The target is a fetuin-A-type cystatin domain of mouse alpha-2-HS-glycoprotein: KLCPRCPLLTPFNDTNVVHTVNTALAAFNTQNNGTYFKLVEISRAQNVPLPVSTLVEFVIAATDCTAKEVTDPAKCNLLAEKQHGFCKANLMHNLGGEEVSVACKLF

The starting binder is an antibody Fv, numbered sequentially along each chain: VH: QVQLVQSGAEVKKPGASVKVSCKGSGYTFKDYELHWVRQAPGQRLEWIGEIRVDWGFPKYNQKFKGRVTLTVDISASTAYMELSSLRSEDTAVYYCARENSDDALDIWGQGTLVTVSS VL: DVVMTQSPLSLPVTPGEPASISCRSSQSLLYNEGYNFLNWYLQKPGQSPQLLIYGASNRFSGVPDRFSGSGSGTDFTLKISRVEAEDVGVYYCMQDIQYPYTFGQGTKVEIK

Here is the predicted structure of the unmutated complex.
């Protein structure tokens, strides 16, 4: 049955899911004018056919880099007593391109 | 019994903000999307926005230019609509409504009259 | 925005007679191969809107079978086969195919 607004459970390796997580994490690190965070794992993902969008939940952890100063994220190391975050993000496609929303709770 | 119960009427001055609540009961609150719709006196219904309750992500009618904020408190089974920088033309009855699995607004709150006057 | 245009805007009816309300959209509401994102609501005097028809033609649970919806694409019709006194109020069509979702002007049905 056609359900254009119904969320579809989506594999974590789906290209839209990966793109959404990367876009959302970059947006969070830009907004969060402090510690640079890296992805730990994706915990939930859904694609929505109408409006075209991708919803993700993922876990992040603090690194020894700051977001303003990072030049090579691969060289940022997780801190020994690392702060974690739980994030939810939505990437919507519209006529003007992509719109990302991300909200993270740090602990 | 499935119902949405809204907070009471509000009288505000131009430039102020209003926050209207919408409490759901008789169903699993997080499983349904909520919409907000308003109706100015003698005018048609106007869609304000929606929120995916489980995810906490809203979508807004751009007409409101970032003046509206939709939020939810799942533990309280309550959704909120806050409208800021109020103008006299914001005088209206504000409704919350639940979207069912057939993508239609099947349950509506009783409405909340917001009056903006100097 | 998708513009929704209803006609007539005022519809005085005699009880027992049929009524027909037209709704036209500025863009097609037809999704994919057969679903039209067009809903009909009735707002009785002093009440919140109530759902009558979804997907252009599907009668919502509890709605009397004297109400029927039809149409596709840009032209839609709500019919009441025999109007009753309880049917008075303002009827709105609504599109929910694209943001922002929009309503028609309303058709006020009243007993003459």

The site combines a strand surface, including target Arg44, Leu55 and Lys88, with loops spanning Leu2 to Pro7 and Pro49 to Pro51. Initially, CDR-H2 covers the strands, while CDR-H3 and the light chain meet the loops. All structures and effects on binding are computational predictions, not measurements. Each design mutates the template, the best binder so far, and replaces it only by ranking better.

Light-chain Tyr99Asp replaces a CDR-L3 ring that rests on target Pro51. The design ranks about the same. The aspartate finds no stable partner, suggesting that the contact with proline is dispensable here.

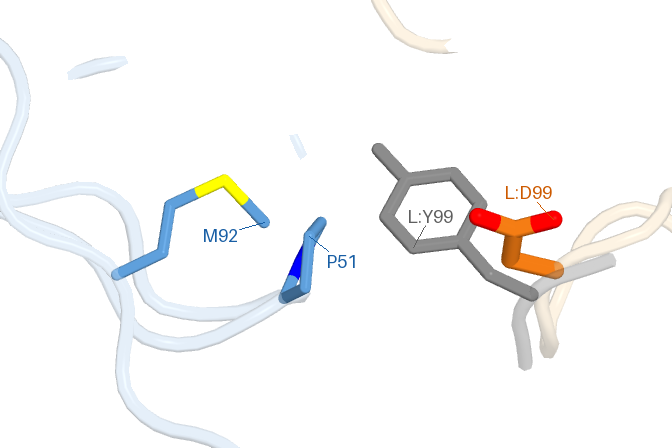
Light-chain Tyr99Asp beside target Pro51 and Met92, with the old side chain gray, the new one orange and target residues blue. Each close-up shows one of several predicted models, with close polar atoms joined by dashes; some don't hold up in repeat predictions, and the text doesn't count them.

Heavy-chain Trp55Tyr + Phe57Ser alters the CDR-H2 aromatics: tryptophan covers target Arg44, Gln46 and Leu55 to Glu57, while phenylalanine meets Leu55, Lys88 to Asn90 and Ser101. The pair ranks far worse, and the binder cannot be placed reliably. Smaller side chains probably cover the strands poorly, although neither mutation is isolated.

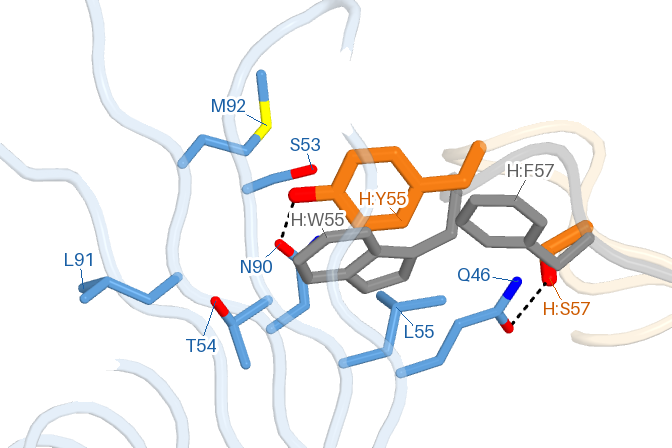
Heavy-chain Trp55Tyr + Phe57Ser near target Gln46, Leu55 and Asn90, with the old binder superimposed on the new pose.

In CDR-H3, heavy-chain Glu99Leu removes an acid that grazes target Arg5. The ranking is essentially unchanged. Leucine makes no lasting contact, while heavy-chain Asp103 gains a salt bridge to Arg5, possibly compensating.

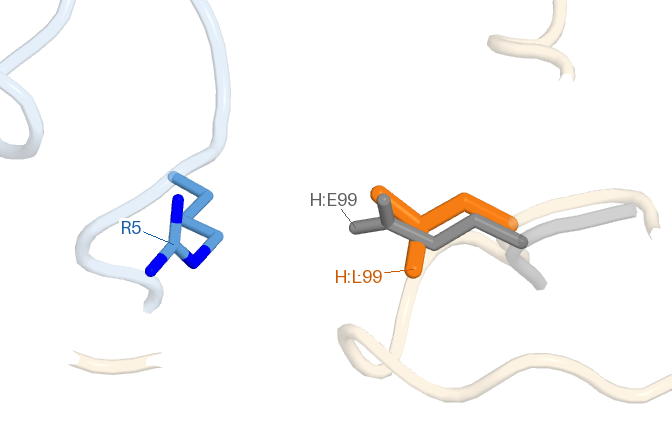
Heavy-chain Glu99Leu near target Arg5.

Light-chain Asn32Ala shortens a CDR-L1 residue with no consistent target partner. It ranks level with the template. Alanine only brushes target Leu2, probably too lightly to matter.

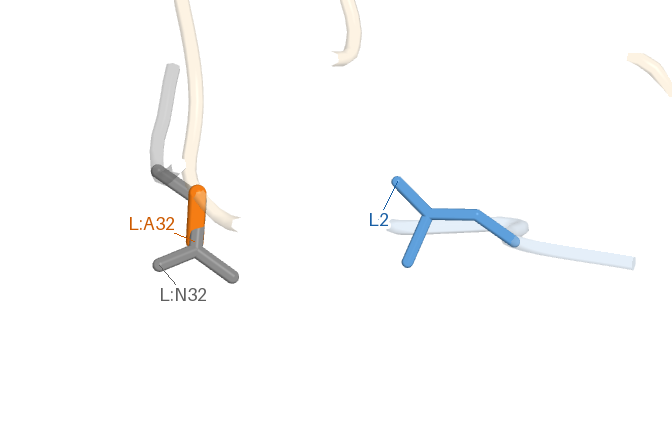
Light-chain Asn32Ala beside target Leu2.

Heavy-chain Asp103Gln + light-chain Tyr101Asp changes residues lying against target Arg5, to which the tyrosine also hydrogen-bonds. This design ranks worse and has no dependable pose. Disruption of the arginine's surroundings is plausible, but either mutation could be responsible.

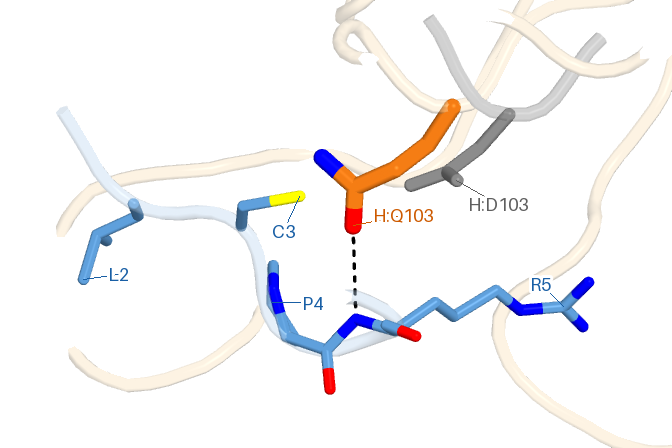
Heavy-chain Asp103Gln beside target Leu2 to Arg5.

Light-chain Asn32Lys puts a long, positive side chain in place of the same unengaged asparagine. It ranks better and becomes the template. Like alanine, lysine merely grazes target Leu2, so the contacts do not explain the gain.

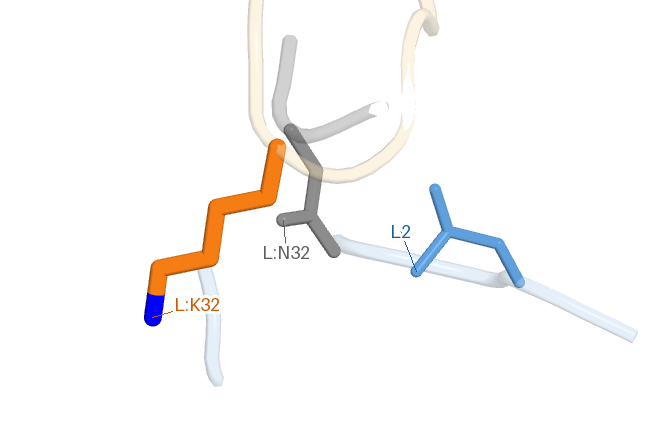
Light-chain Asn32Lys beside target Leu2.

Heavy-chain Ser101Tyr + Asp103Gly is combined with light-chain Phe37Ile. The serine skims target Cys3 and Cys6, the aspartate lies against Arg5 and hydrogen-bonds to its backbone, and the phenylalanine contacts Pro4, Arg5 and Leu50. The combination ranks better, and all three mutations are carried forward. Tyrosine and glycine make only slight contact, while isoleucine retains Pro4 and Leu50. Smaller neighbours may let Arg5 settle differently, since it now forms a salt bridge with light-chain Asp96, but no single mutation can be credited.

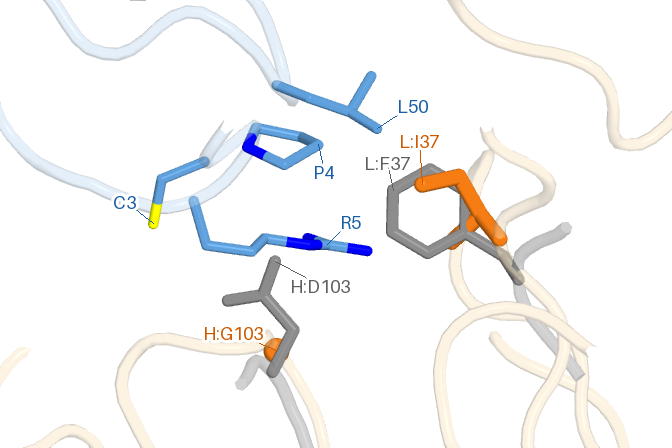
Light-chain Phe37Ile + heavy-chain Asp103Gly around target Cys3, Pro4, Arg5 and Leu50.

Light-chain Tyr35Trp enlarges a CDR-L1 ring that touches target Leu2 and Pro4. The result ranks slightly worse. Tryptophan keeps only Pro4, which light-chain Ile37 loses, suggesting that the larger ring disturbs the local fit.

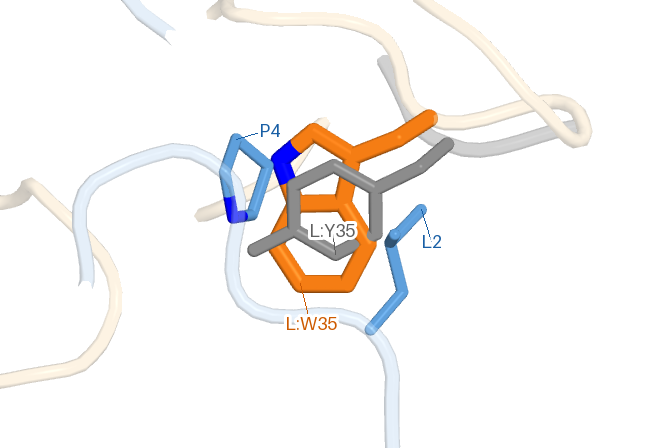
Light-chain Tyr35Trp beside target Leu2 and Pro4.

Light-chain Asp96Asn + Tyr101Ile changes CDR-L3 partners of target Arg5, which receives a salt bridge and backbone hydrogen bond from the aspartate and a hydrogen bond from the tyrosine. The design ranks slightly worse. Asparagine still hydrogen-bonds to Arg5 but lacks the charge, and isoleucine disengages. The remaining hydrogen bonding may limit the cost.

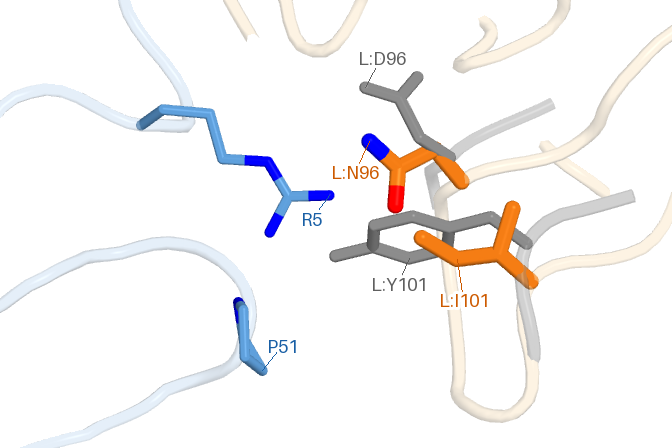
Light-chain Asp96Asn + Tyr101Ile near target Arg5 and Pro51.

Heavy-chain Phe57Leu + light-chain Tyr31Leu replaces one ring lying on target Lys88 to Asn90 and Ser101, and another on Leu2, Pro4 and Leu50. Together they rank far worse, leaving the pose uncertain. Leucine preserves hydrophobicity, so a broad, flat surface probably matters at one or both positions.

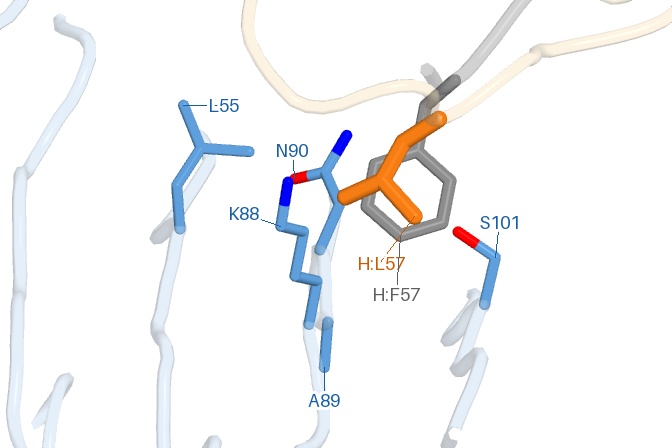
Heavy-chain Phe57Leu among target Leu55, Lys88 to Asn90 and Ser101.

Heavy-chain Glu33Thr + Pro58Thr alters CDR-H1 and CDR-H2 residues without persistent target contacts. The pair ranks better and is retained in the template. Neither threonine engages the target, but heavy-chain Arg52 gains a hydrogen bond to target Ser53, and heavy-chain Phe57 and Glu99 settle against target Leu55 and Arg5, respectively. The benefit appears indirect, perhaps through loop adjustment.

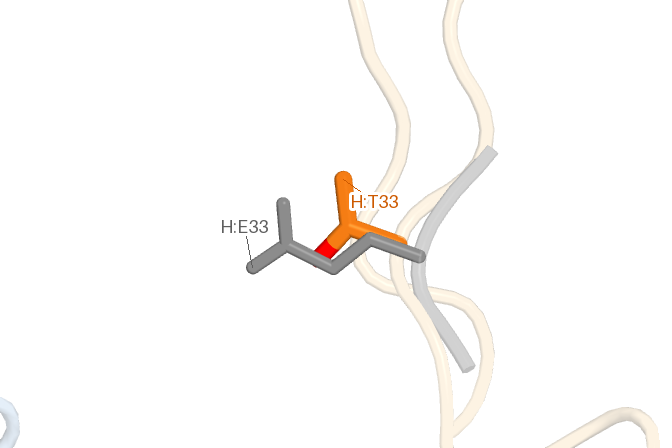
Heavy-chain Glu33Thr, with no target residue near enough to show.

Heavy-chain Arg52Asn + Tyr101Gly accompanies light-chain Asp96Ser. The arginine contacts target Ser53 and Leu55, the tyrosine now rests on Cys3, Cys6 and Pro7, and the aspartate pairs with Arg5. The ranking hardly moves. Those side-chain contacts largely disappear, but glycine preserves a backbone-to-backbone hydrogen bond with Arg5. That target arginine also gains a salt bridge to heavy-chain Glu50 and a hydrogen bond to light-chain Tyr99, which may offset the losses.

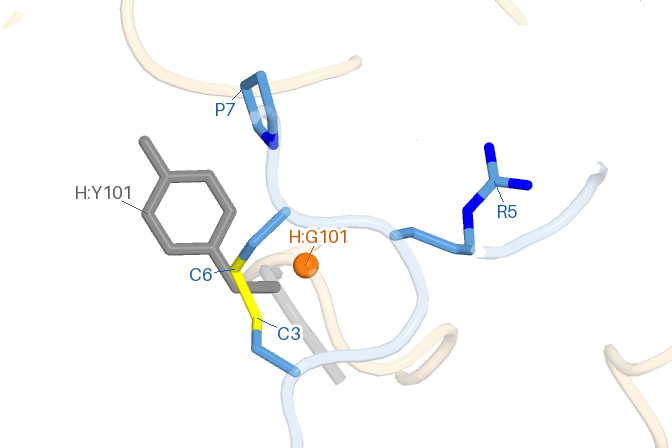
Heavy-chain Tyr101Gly beside target Cys3, Arg5, Cys6 and Pro7.

Heavy-chain Asp54Glu + light-chain Asp96Ser + light-chain Tyr99Phe changes the acids paired with target Arg44 and Arg5, and a ring touching Pro51 and Met92. This combination ranks worse. Glutamate keeps the Arg44 bridge, serine disengages and phenylalanine retains only Pro51. Heavy-chain Glu50 again pairs with Arg5, but heavy-chain Arg52 leaves its strand contacts and lies near that same arginine, so repulsion may contribute.

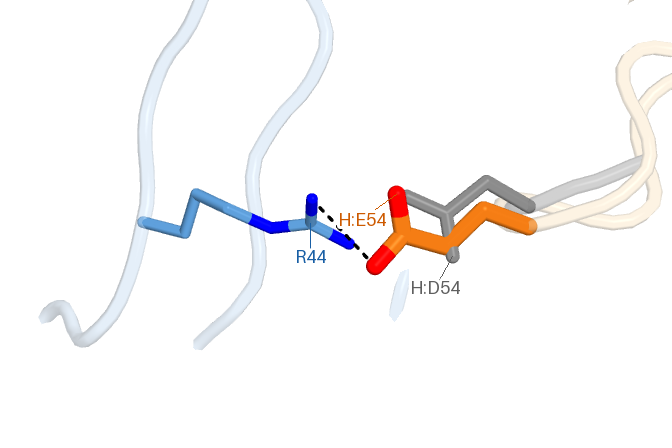
Heavy-chain Asp54Glu beside target Arg44.

Heavy-chain Glu99Leu recurs in a template where the glutamate lies against target Arg5 and forms a salt bridge with it. The design ranks about the same. Leucine maintains contact and heavy-chain Tyr101 also leans on Arg5, so packing may substitute for this charge pair.

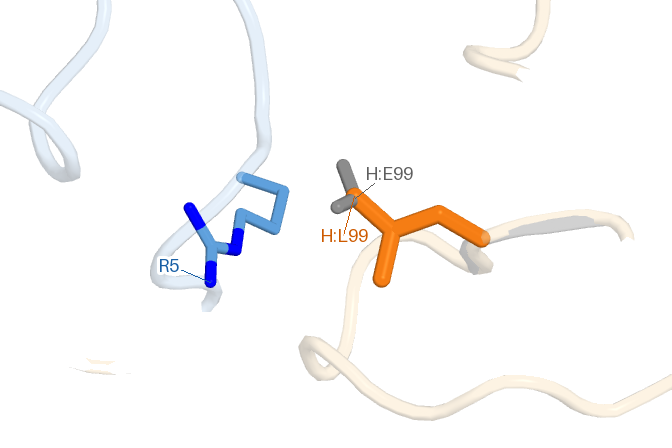
Heavy-chain Glu99Leu beside target Arg5.

Heavy-chain Tyr101Gln is joined by light-chain Glu33Trp + Ile37Val. The tyrosine covers target Cys3, Cys6 and Pro7, the glutamate meets Leu2, and the isoleucine touches Pro4 and Leu50. The design ranks far worse. Tryptophan keeps Leu2, but valine loses Pro4, and glutamine only skims the cysteines, without the backbone bond to Arg5. Salt bridges to target Arg5 and Glu99 also disappear. Since an earlier design tolerates glycine in place of this tyrosine, accumulated losses are a likelier cause than the missing ring alone.

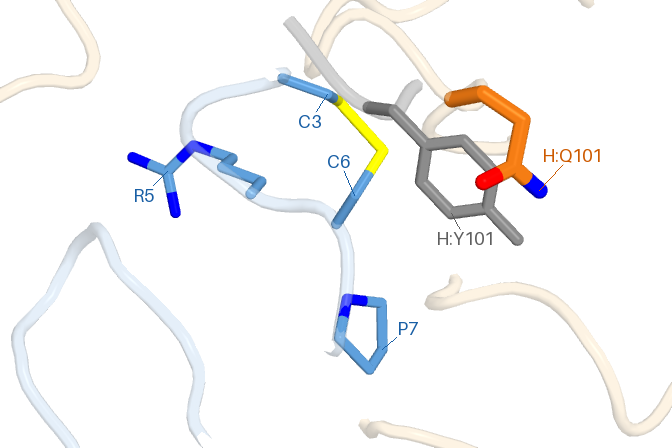
Heavy-chain Tyr101Gln near target Cys3, Arg5, Cys6 and Pro7.

Heavy-chain Glu99Ile + Tyr101Gly, with light-chain Tyr101Ile, changes residues that all bond to target Arg5, including the ring over Cys3, Cys6 and Pro7. It ranks slightly worse. Heavy-chain Ile99 still contacts Arg5, glycine keeps the backbone bond, and light-chain Ile101 makes only glancing contact. A new bridge from heavy-chain Glu50 to Arg5 may soften the loss.

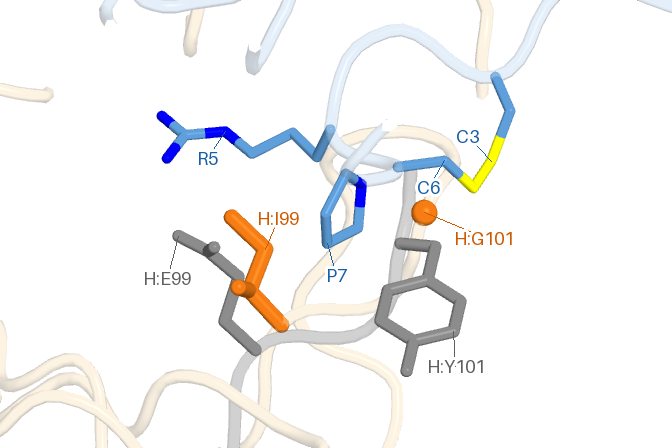
Heavy-chain Glu99Ile + Tyr101Gly near target Cys3, Arg5, Cys6 and Pro7.

Heavy-chain Arg52Asp + Asp54Arg + Glu99Ile replaces the partner of target Ser53 and Leu55, and the acids bridging to Arg44 and Arg5. The result ranks worse. The new aspartate disengages and isoleucine stays against Arg5, while the new arginine sits near target Arg44. Exchanging attraction for repulsion there is a likely contributor, though not an isolated one.

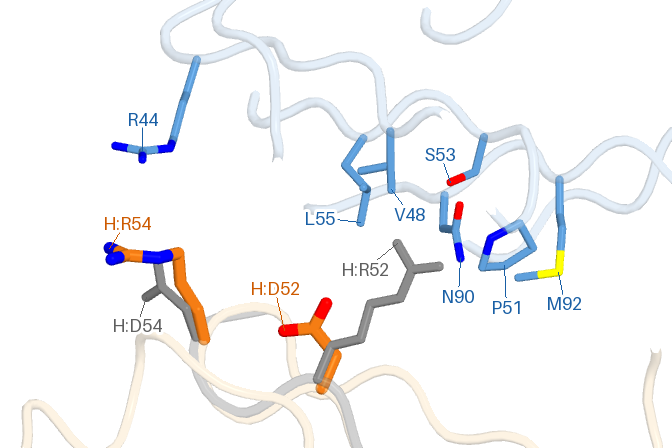
Heavy-chain Arg52Asp + Asp54Arg near target Arg44, Ser53 and Leu55.

Heavy-chain Trp55Gln replaces the indole spanning target Arg44, Gln46, Leu55 to Glu57 and Lys88. This single mutation ranks far worse. Glutamine reaches only Lys88, and heavy-chain Arg52 and Phe57 lose target Ser53 and Leu55, respectively. The large ring probably both covers the strands and steadies its neighbours.

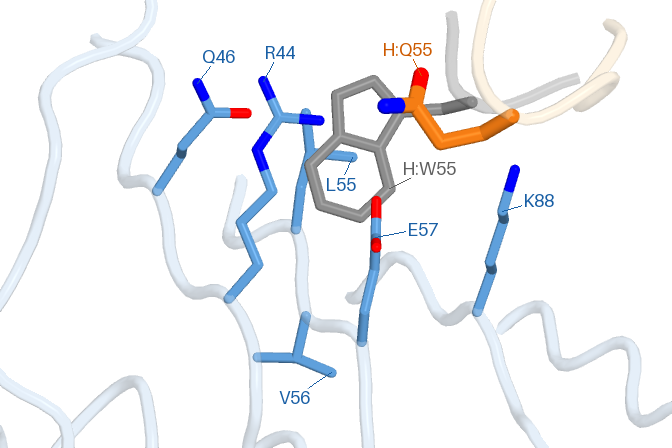
Heavy-chain Trp55Gln among target Arg44, Gln46, Leu55 to Glu57 and Lys88.

The best design carries heavy-chain Glu33Thr + Pro58Thr + Ser101Tyr + Asp103Gly and light-chain Asn32Lys + Phe37Ile. It ranks far better than the start and has a confidently predicted interface.

Its sequence is: VH: QVQLVQSGAEVKKPGASVKVSCKGSGYTFKDYTLHWVRQAPGQRLEWIGEIRVDWGFTKYNQKFKGRVTLTVDISASTAYMELSSLRSEDTAVYYCARENYDGALDIWGQGTLVTVSS VL: DVVMTQSPLSLPVTPGEPASISCRSSQSLLYKEGYNILNWYLQKPGQSPQLLIYGASNRFSGVPDRFSGSGSGTDFTLKISRVEAEDVGVYYCMQDIQYPYTFGQGTKVEIK

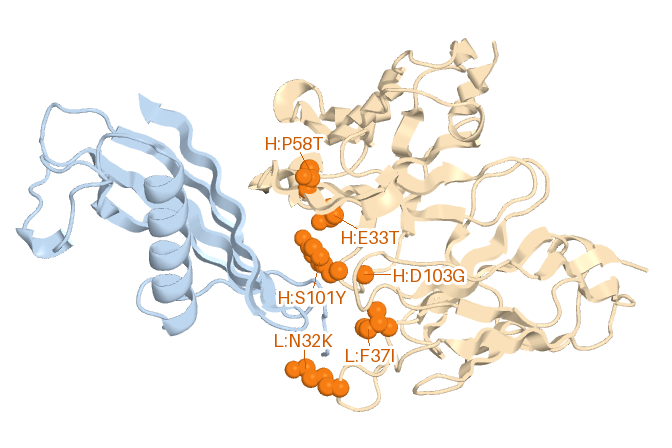
The final complex, with the target pale blue, the binder pale orange and side chains differing from the start as orange spheres.

For this target, the predictions favor aromatic coverage of the strands, most clearly by heavy-chain Trp55 and probably by heavy-chain Phe57, beside an acid at heavy-chain position 54 facing target Arg44. At the loops, they favor light-chain Tyr31, Tyr35 and Ile37 around target Pro4, and a backbone hydrogen bond from heavy-chain position 101 to target Arg5, although much of this evidence comes from combined mutations. Arg5 appears to suit a nearby acid, whether light-chain Asp96, heavy-chain Glu99 or heavy-chain Glu50. Light-chain Lys32 and the heavy-chain Thr33 and Thr58 pair are also favored, for less evident reasons. The predictions argue against shrinking the CDR-H2 aromatics, enlarging light-chain Tyr35 to tryptophan, placing positive charge beside target Arg44 or Arg5, and weakening several loop contacts without supplying replacements.